Client: The target is a response regulator aspartate phosphatase from Geomicrobium sp. JCM 19055, possibly one domain of it: MLIGNIYSKTGYYEKAKSTFEDALTIQGLKDRQRAVLYQSIAKNDYLFHYNNDAEHGFKNALNVDEELRLEFQADTLYRLANSCFRQGKQKEGDQLLHKIEEALTKDHNRYEEFRAKSMISRGVFLYKPFHDGMIWEGFQLLKKFGIQIELIELAHEVSDYYYVNSNYEKAYDYLSLAKRQKKNIVE

The starting design is a 68-residue minibinder: MSRRQMKDAPAILYGEVSKKYHAMIDKAAASGDTKLVAELRKANAEAVLSILMAYDDADDGPDDPDLQ

The predicted pose of the binder on its target:
């Protein structure tokens, strides 16, 4: 499931891209605003599997001159790591995950949140076949320390990875997890 | 306000706003009103940026001592 996707898939990419590009032309943008826009463009590219473009966009978000907030930095590094993983750049992706861990040692909740996300990404991308136990344990940690909307998104993404790899049982399991967590929000 | 306390993802919120603007943009374009199209594109971009920055400004806060 796409976060905030209210467009048809045929039009979503272009409308989102056009909107963010229009925003980049706003006069007087601060570096932090440009970083957020670069990240949004890259997230849109990542969503549609333009992984090389996504990688470059996340790097642009990290390279603005203004000091970035730690949470934004960690989130962008995590997304950059996944863009690398999707392209088979396992060493680069893993190094980025370690950089997040080092940056968050003094913030217990954010540390555990990104540790959970890192377990999921490593379980998917560094093991053949997928490390089912690591992925599952990552989601249990994410339930405790993560953001529920992001958990739902990631569960959909992992379901898709299992599906593409012909593990339909696990694909269904993670789709069901996402649906159960979405129902809890609506309550 | 913490991101953990927010119940709406930013993409849901800016997507709903942008859908309304794009509907108005499409109507303005169909009528040939290029000035209105430009104004609506700017308004859409500003609204979406504002929503994105509100989410980026949100802080998760310090460690919650109740988490075990």
């Amino acid at each position: 499931m796409l976060i905030g996707n209210i467009y048809s898939k045929t039009g979503y990419y272009e409308k989102a891209k056009s909107t963010f590009e229009d925003a980049l032309t706003i006069q007087g943008l601060k570096d932090r605003q440009r970083a957020v826009l670069y990240q949004s463009i890259a997230k849109n590219d990542y969503l549609f599997h333009y992984n090389n473009d996504a990688e470059h966009g996340f790097k642009n978000a990290l390279n603005v001159d203004e000091e970035l907030r730690l949470e934004f930095q960690a989130d962008t590094l995590y997304r950059l790591a996944n863009s690398c993983f999707r392209q088979g750049k396992q060493k680069e992706g893993d190094q980025l995950l370690h950089k997040i861990e080092e940056a968050l040692t003094k913030d217990h909740n954010r540390y555990e949140e990104f540790r959970a996300k890192s377990m999921i990404s490593r379980g998917v991308f560094l093991y053949k076949p997928f490390h089912d136990g690591m992925i599952w344990e990552g989601f249990q940690l994410l339930k405790k320390f993560g953001i529920q909307i992001e958990l739902i998104e990631l569960a959909h993404e992992v379901s898709d990875y299992y599906y593409v790899n012909s593990n339909y049982e696990k694909a269904y399991d993670y789709l069901s997890l996402a649906k159960r967590q979405k129902k809890n929000i609506v309550e | 306000m913490s991101r953990r306390q927010m119940k709406d993802a930013p993409a849901i919120l800016y997507g709903e706003v942008s859908k309304k603007y794009h509907a108005m943009i499409d109507k303005a374009a169909a009528s040939g009103d290029t000035k209105l199209v430009a104004e609506l594109r700017k308004a859409n971009a500003e609204a979406v940026l504002s929503i994105l920055m509100a989410y980026d400004d949100a802080d998760d806060g310090p460690d919650d001592p109740d988490l075990q």

Where does it sit?

Consultant: Its second helix lies across the target's hydrophobic Phe20, Val36 and Leu37, with salt bridges on either side. Its first helix reaches target Lys15, Glu71 and Ile147. Every statement about binding here rests on prediction, with structures and outcomes alike computed rather than measured.

Client: What does Lys19→Glu in the binder do?

Consultant: It is predicted to be deleterious. Neither side chain at this first-helix position holds a steady target contact. The binder shifts and its salt bridges rearrange, but no direct contact explains the result.

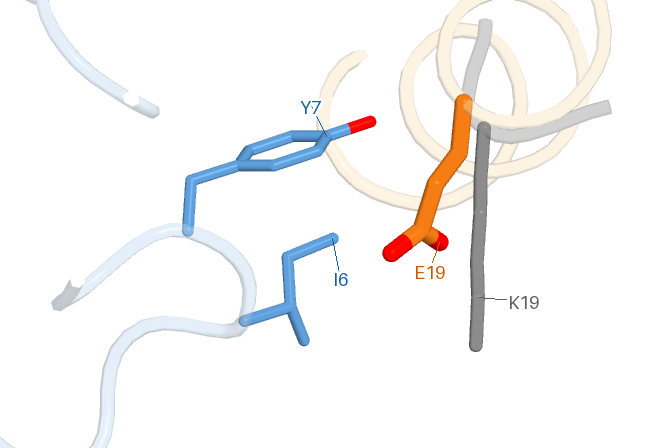
Lys19→Glu with target Ile6 and Tyr7, showing the old side chain in gray, the new in orange and target residues in blue. These views use one predicted model apiece and draw its polar contacts as dashes; only those that persist from model to model count as bonds in the text.

Client: And Met53→Asn + Asp64→Thr?

Consultant: That design is expected to be a weaker binder. Met53, in the second helix, rests against target Arg32, Gln33 and Val36, whereas asparagine only hydrogen-bonds to Gln33. Lost packing is a plausible cause, though the loop substitution at 64, which makes no lasting contact, may contribute.

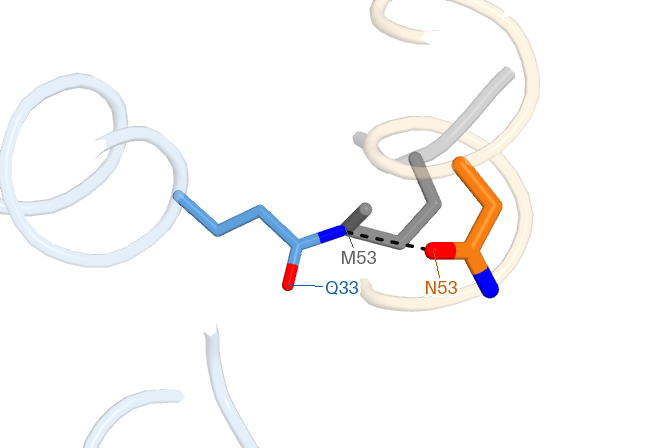
Met53→Asn beside target Gln33, with the old binder overlaid on the new pose.

Client: How does Asp8→Asn fare?

Consultant: It is predicted to be damaging. This first-helix aspartate has no steady partner, and asparagine merely grazes target Ile147, Ile149 and Glu150. Binder Arg4 replaces Arg3 against Ile147, but the cause is unclear.

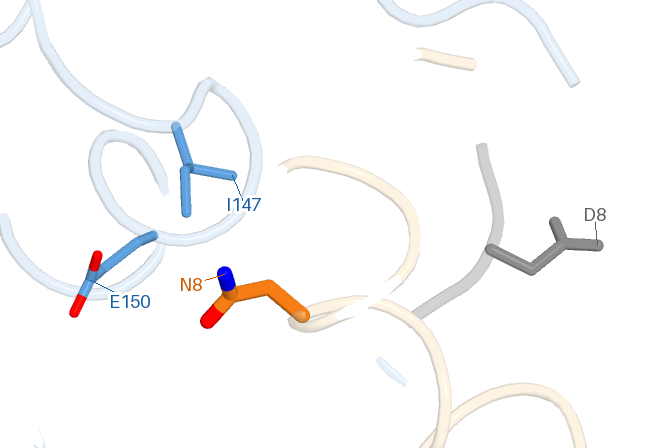
Asp8→Asn near target Ile147 and Glu150, with the old binder overlaid on the new pose.

Client: What about His22→Glu?

Consultant: A much weaker binder is expected. His22, in the first helix, leans on target Lys15. Glutamate keeps that contact and adds a salt bridge, yet the pose moves and binder Tyr14 leaves target Phe20. The charge pair apparently cannot make up for the rearrangement.

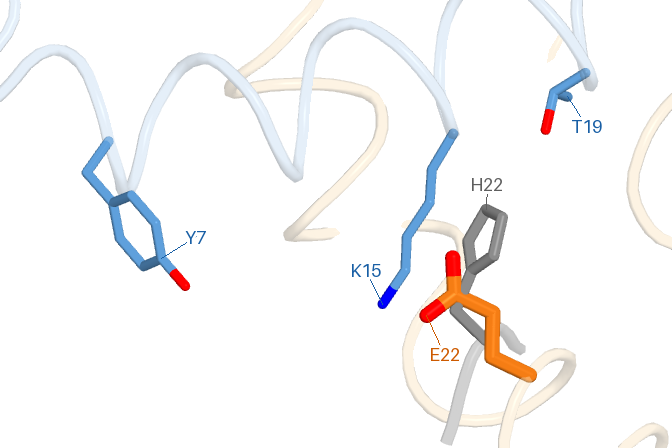
His22→Glu with target Tyr7, Lys15 and Thr19.

Client: And Asp56→Tyr?

Consultant: It is predicted to be beneficial, and this design becomes the current lead. In the second helix, Asp56 touches target Val36, forms a salt bridge with Arg32 and hydrogen-bonds through its backbone to Arg69. Tyrosine keeps Val36 and trades the arginines for packing against target Phe72 and a hydrogen bond to Gln39, as the pose adjusts. A ring with a polar tip probably suits this partly hydrophobic surface.

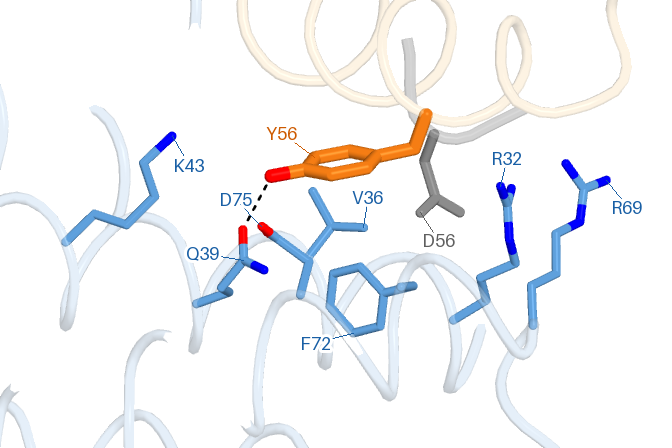
Asp56→Tyr among target Arg32, Val36, Gln39, Arg69 and Phe72.

Client: With Tyr56 carried forward, what does Met53→Glu do?

Consultant: It is predicted to be strongly deleterious. Glutamate touches and hydrogen-bonds to target Gln33 but gives up methionine's contacts with Arg32 and Val36. Binder Tyr56 also loses Val36. As with asparagine, a hydrogen bond seems a poor exchange for nonpolar packing.

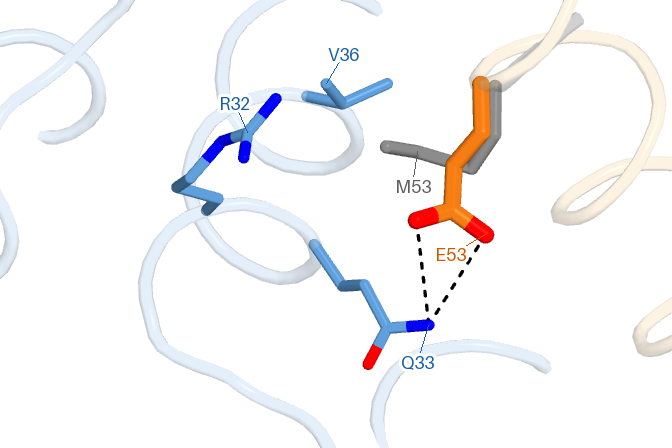
Met53→Glu with target Arg32, Gln33 and Val36.

Client: How about Ala11→Ser + Tyr14→Ala?

Consultant: This design is expected to be a weaker binder than the current lead. In the first helix, Ala11 meets target Ile149 and Tyr14 meets target Phe20. Both contacts vanish and the binder shifts, so either the added polarity or the missing ring could be responsible.

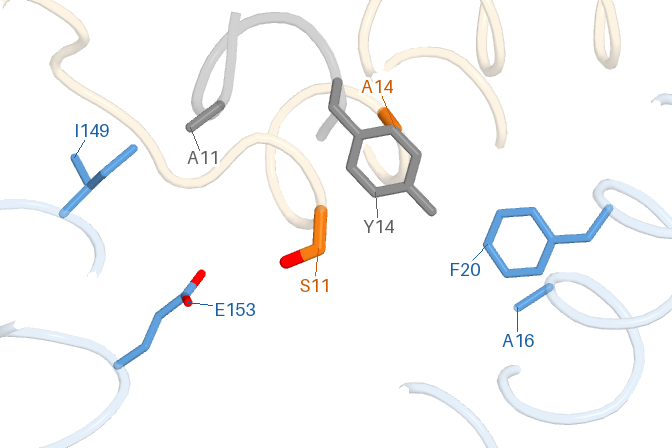
Ala11→Ser + Tyr14→Ala with target Ala16, Phe20, Ile149 and Glu153.

Client: And Ala45→Asp + Leu49→Val?

Consultant: The pair is predicted to be severely damaging, and the binder cannot be placed reliably. In the current lead's second helix, Ala45 sits against target Asp22 and Ala23, and Leu49 against target Gln33 and Leu37. Aspartate might repel Asp22 and valine might fall short, but their effects cannot be separated.

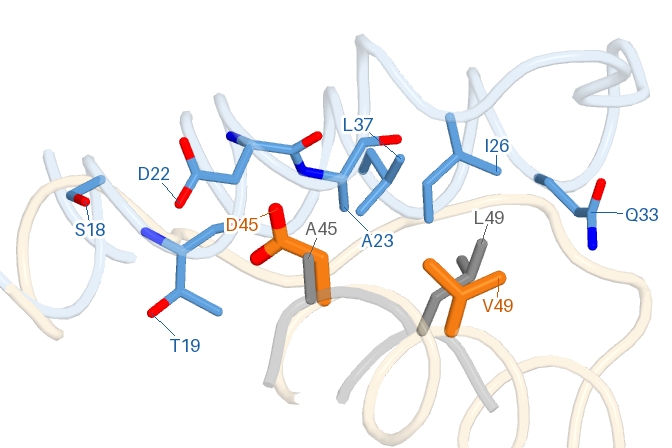
Ala45→Asp + Leu49→Val overlaid on the earlier pose, near target Asp22, Ala23, Gln33 and Leu37.

Client: What happens with His22→Glu + Asp63→Ala?

Consultant: It is expected to give a much weaker binder. Glu22 pairs with target Lys15 but lacks the hydrogen bond to target Thr19 that histidine makes in the current lead. In the binder's loop, Asp63 engages target Asn109 and Arg110, while alanine touches target Glu67 instead. Given its earlier result alone, Glu22 may account for much of the loss.

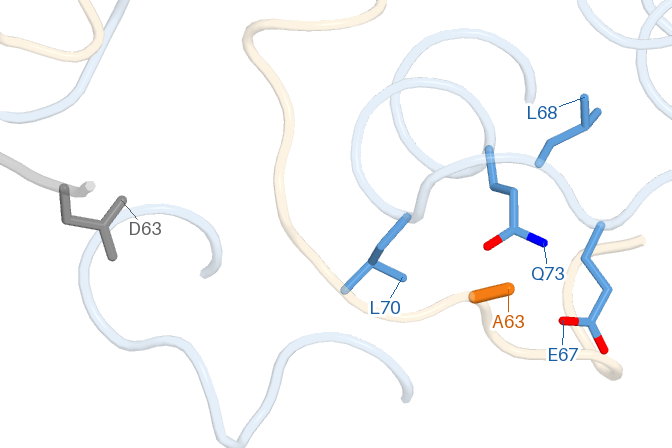
Asp63→Ala near target Glu67, Leu68, Leu70 and Gln73, with the old binder overlaid on the new pose.

Client: What about Asn44→Tyr?

Consultant: That is predicted to be deleterious. This second-helix asparagine hydrogen-bonds to target Thr19, whereas tyrosine just lies against it. Binder His22 loses its bond to Thr19 too, suggesting that the threonine's hydroxyl prefers compact polar partners.

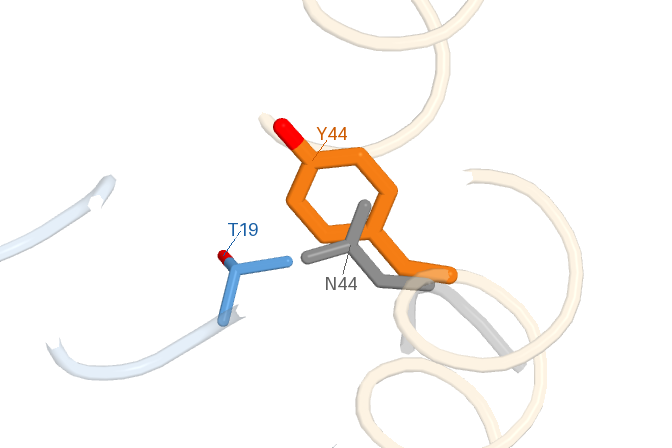
Asn44→Tyr beside target Thr19.

Client: And Leu52→Val?

Consultant: The design is expected to be a weaker binder. From the second helix, leucine spans target Phe20 and Val36, but valine reaches only Val36. Both are hydrophobic, so length probably matters here.

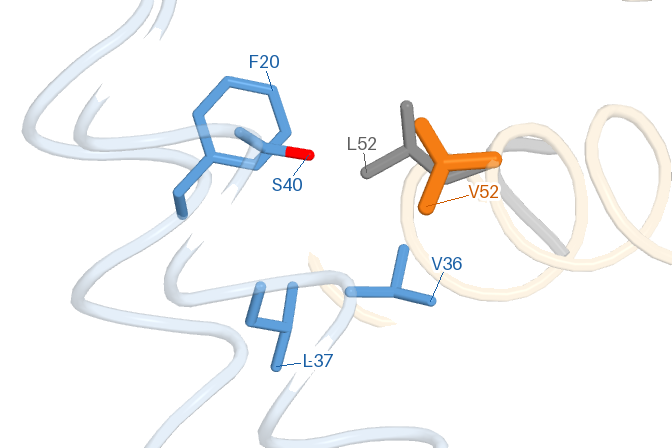
Leu52→Val with target Phe20, Val36, Leu37 and Ser40.

Client: How does Pro10→Leu + Ala23→Gly fare?

Consultant: The pair is predicted to be advantageous, and both join Tyr56 in the current lead. Neither first-helix position steadily contacts the target, before or after. Binder Asp8 gains contacts with target Gln148 and the Ile149 backbone, and binder Arg3 regains a salt bridge to target Glu71. Removing proline may let the helix settle better, but neither substitution can be credited alone.

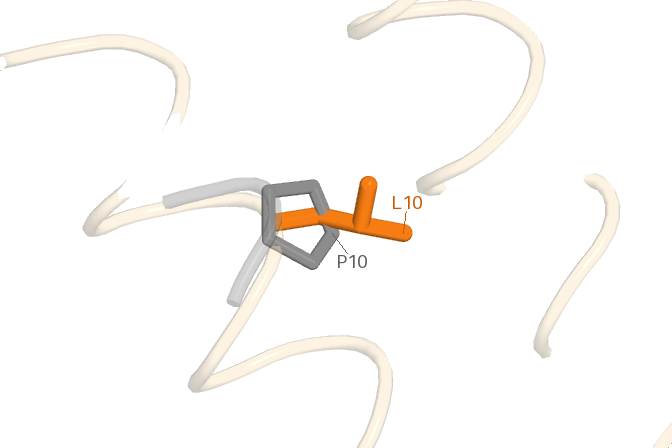
Pro10→Leu, with no target residue near enough to draw.

Client: On that design, what does Arg3→Glu + Val48→Tyr do?

Consultant: It is predicted to be strongly damaging. In the first helix, Arg3 pairs with target Glu71 and Glu113, while glutamate pairs with target Arg110 but brings a like charge near Glu71. In the second, Tyr48 retains valine's contacts with target Thr19 and Phe20 and adds Leu37 and Ser40. However, the pose shifts and binder Leu52 loses Phe20. Repulsion, crowding or both could be at work.

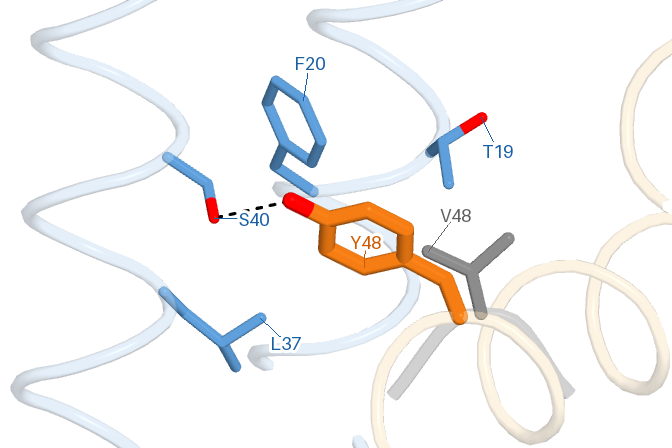
Val48→Tyr among target Thr19, Phe20, Leu37 and Ser40.

Client: And Asn44→Tyr + Leu67→Tyr?

Consultant: A weaker binder is expected. Tyr44 again forfeits the hydrogen bond to target Thr19. In the binder's loop, Leu67 nestles against target Asn109, Lys144 and Phe145, while tyrosine only brushes Asn109. Since Tyr44 alone is already predicted to be damaging, Tyr67's share is uncertain.

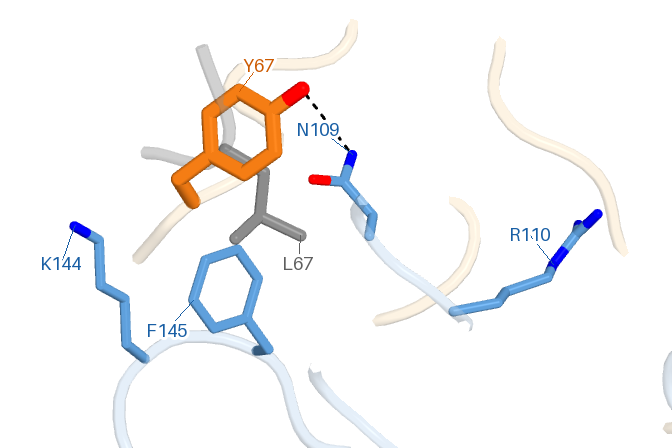
Leu67→Tyr with target Asn109, Arg110, Lys144 and Phe145.

Client: How about Arg4→Thr + Leu49→Gln?

Consultant: This is predicted to be highly deleterious, with no trustworthy pose to inspect. In the current lead, first-helix Arg4 hydrogen-bonds to the target backbone at Lys144 and Gly146 and lies along Phe145 and Ile147. Threonine may lack that reach, and glutamine may be too polar for Leu49's place against target Leu37. Either could explain it.

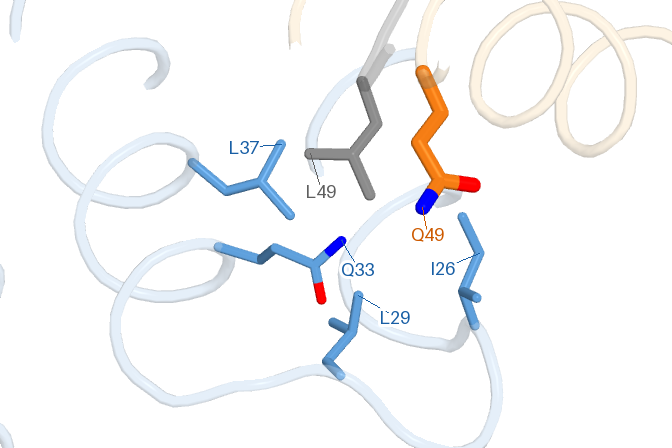
Leu49→Gln overlaid on the earlier pose, near target Ile26, Leu29, Gln33 and Leu37.

Client: What does Arg41→Tyr do?

Consultant: It is predicted to be damaging. This second-helix arginine forms a salt bridge with target Asp22, which tyrosine scarcely reaches. Losing the charge pair is the likely cause, though binder His22 and Leu49 also lose contacts.

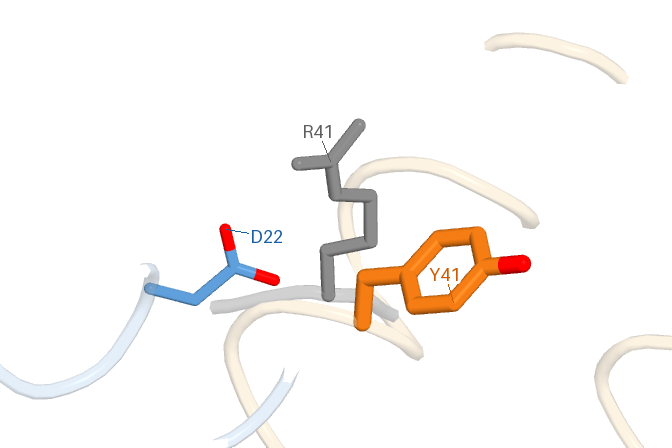
Arg41→Tyr beside target Asp22.

Client: Which design is best overall?

Consultant: The one carrying Pro10→Leu + Ala23→Gly + Asp56→Tyr, which is expected to be a much stronger binder than the start: MSRRQMKDALAILYGEVSKKYHGMIDKAAASGDTKLVAELRKANAEAVLSILMAYYDADDGPDDPDLQ

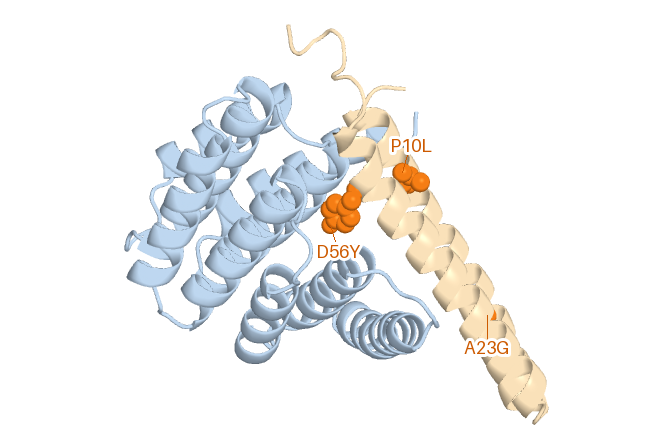
The final complex, with the target pale blue, the binder pale orange and side chains that differ from the start as orange spheres.

Client: So what does this target want from a binder?

Consultant: The predictions favor a closely fitted nonpolar face on the binder's second helix. Ala45, Val48, Leu49, Leu52 and Met53 cover the target around Phe20, Ala23, Val36 and Leu37, and binder Tyr56 extends that face to target Phe72 and Gln39. The clearest evidence is for long hydrophobic side chains at 52 and 53 and a hydrogen-bonding aromatic at 56.

Around that face, they favor binder His22 and Asn44 as polar partners for target Thr19, and a positive residue at 41 opposite target Asp22. Paired substitutions suggest, less firmly, keeping binder Arg3 and Arg4 and adopting Leu10 with Gly23. They argue against shortening 52, making 53 polar, or placing glutamate at 22 or tyrosine at 44. Even binder Lys19 and Asp8, with no steady contact at the start, appear worth keeping.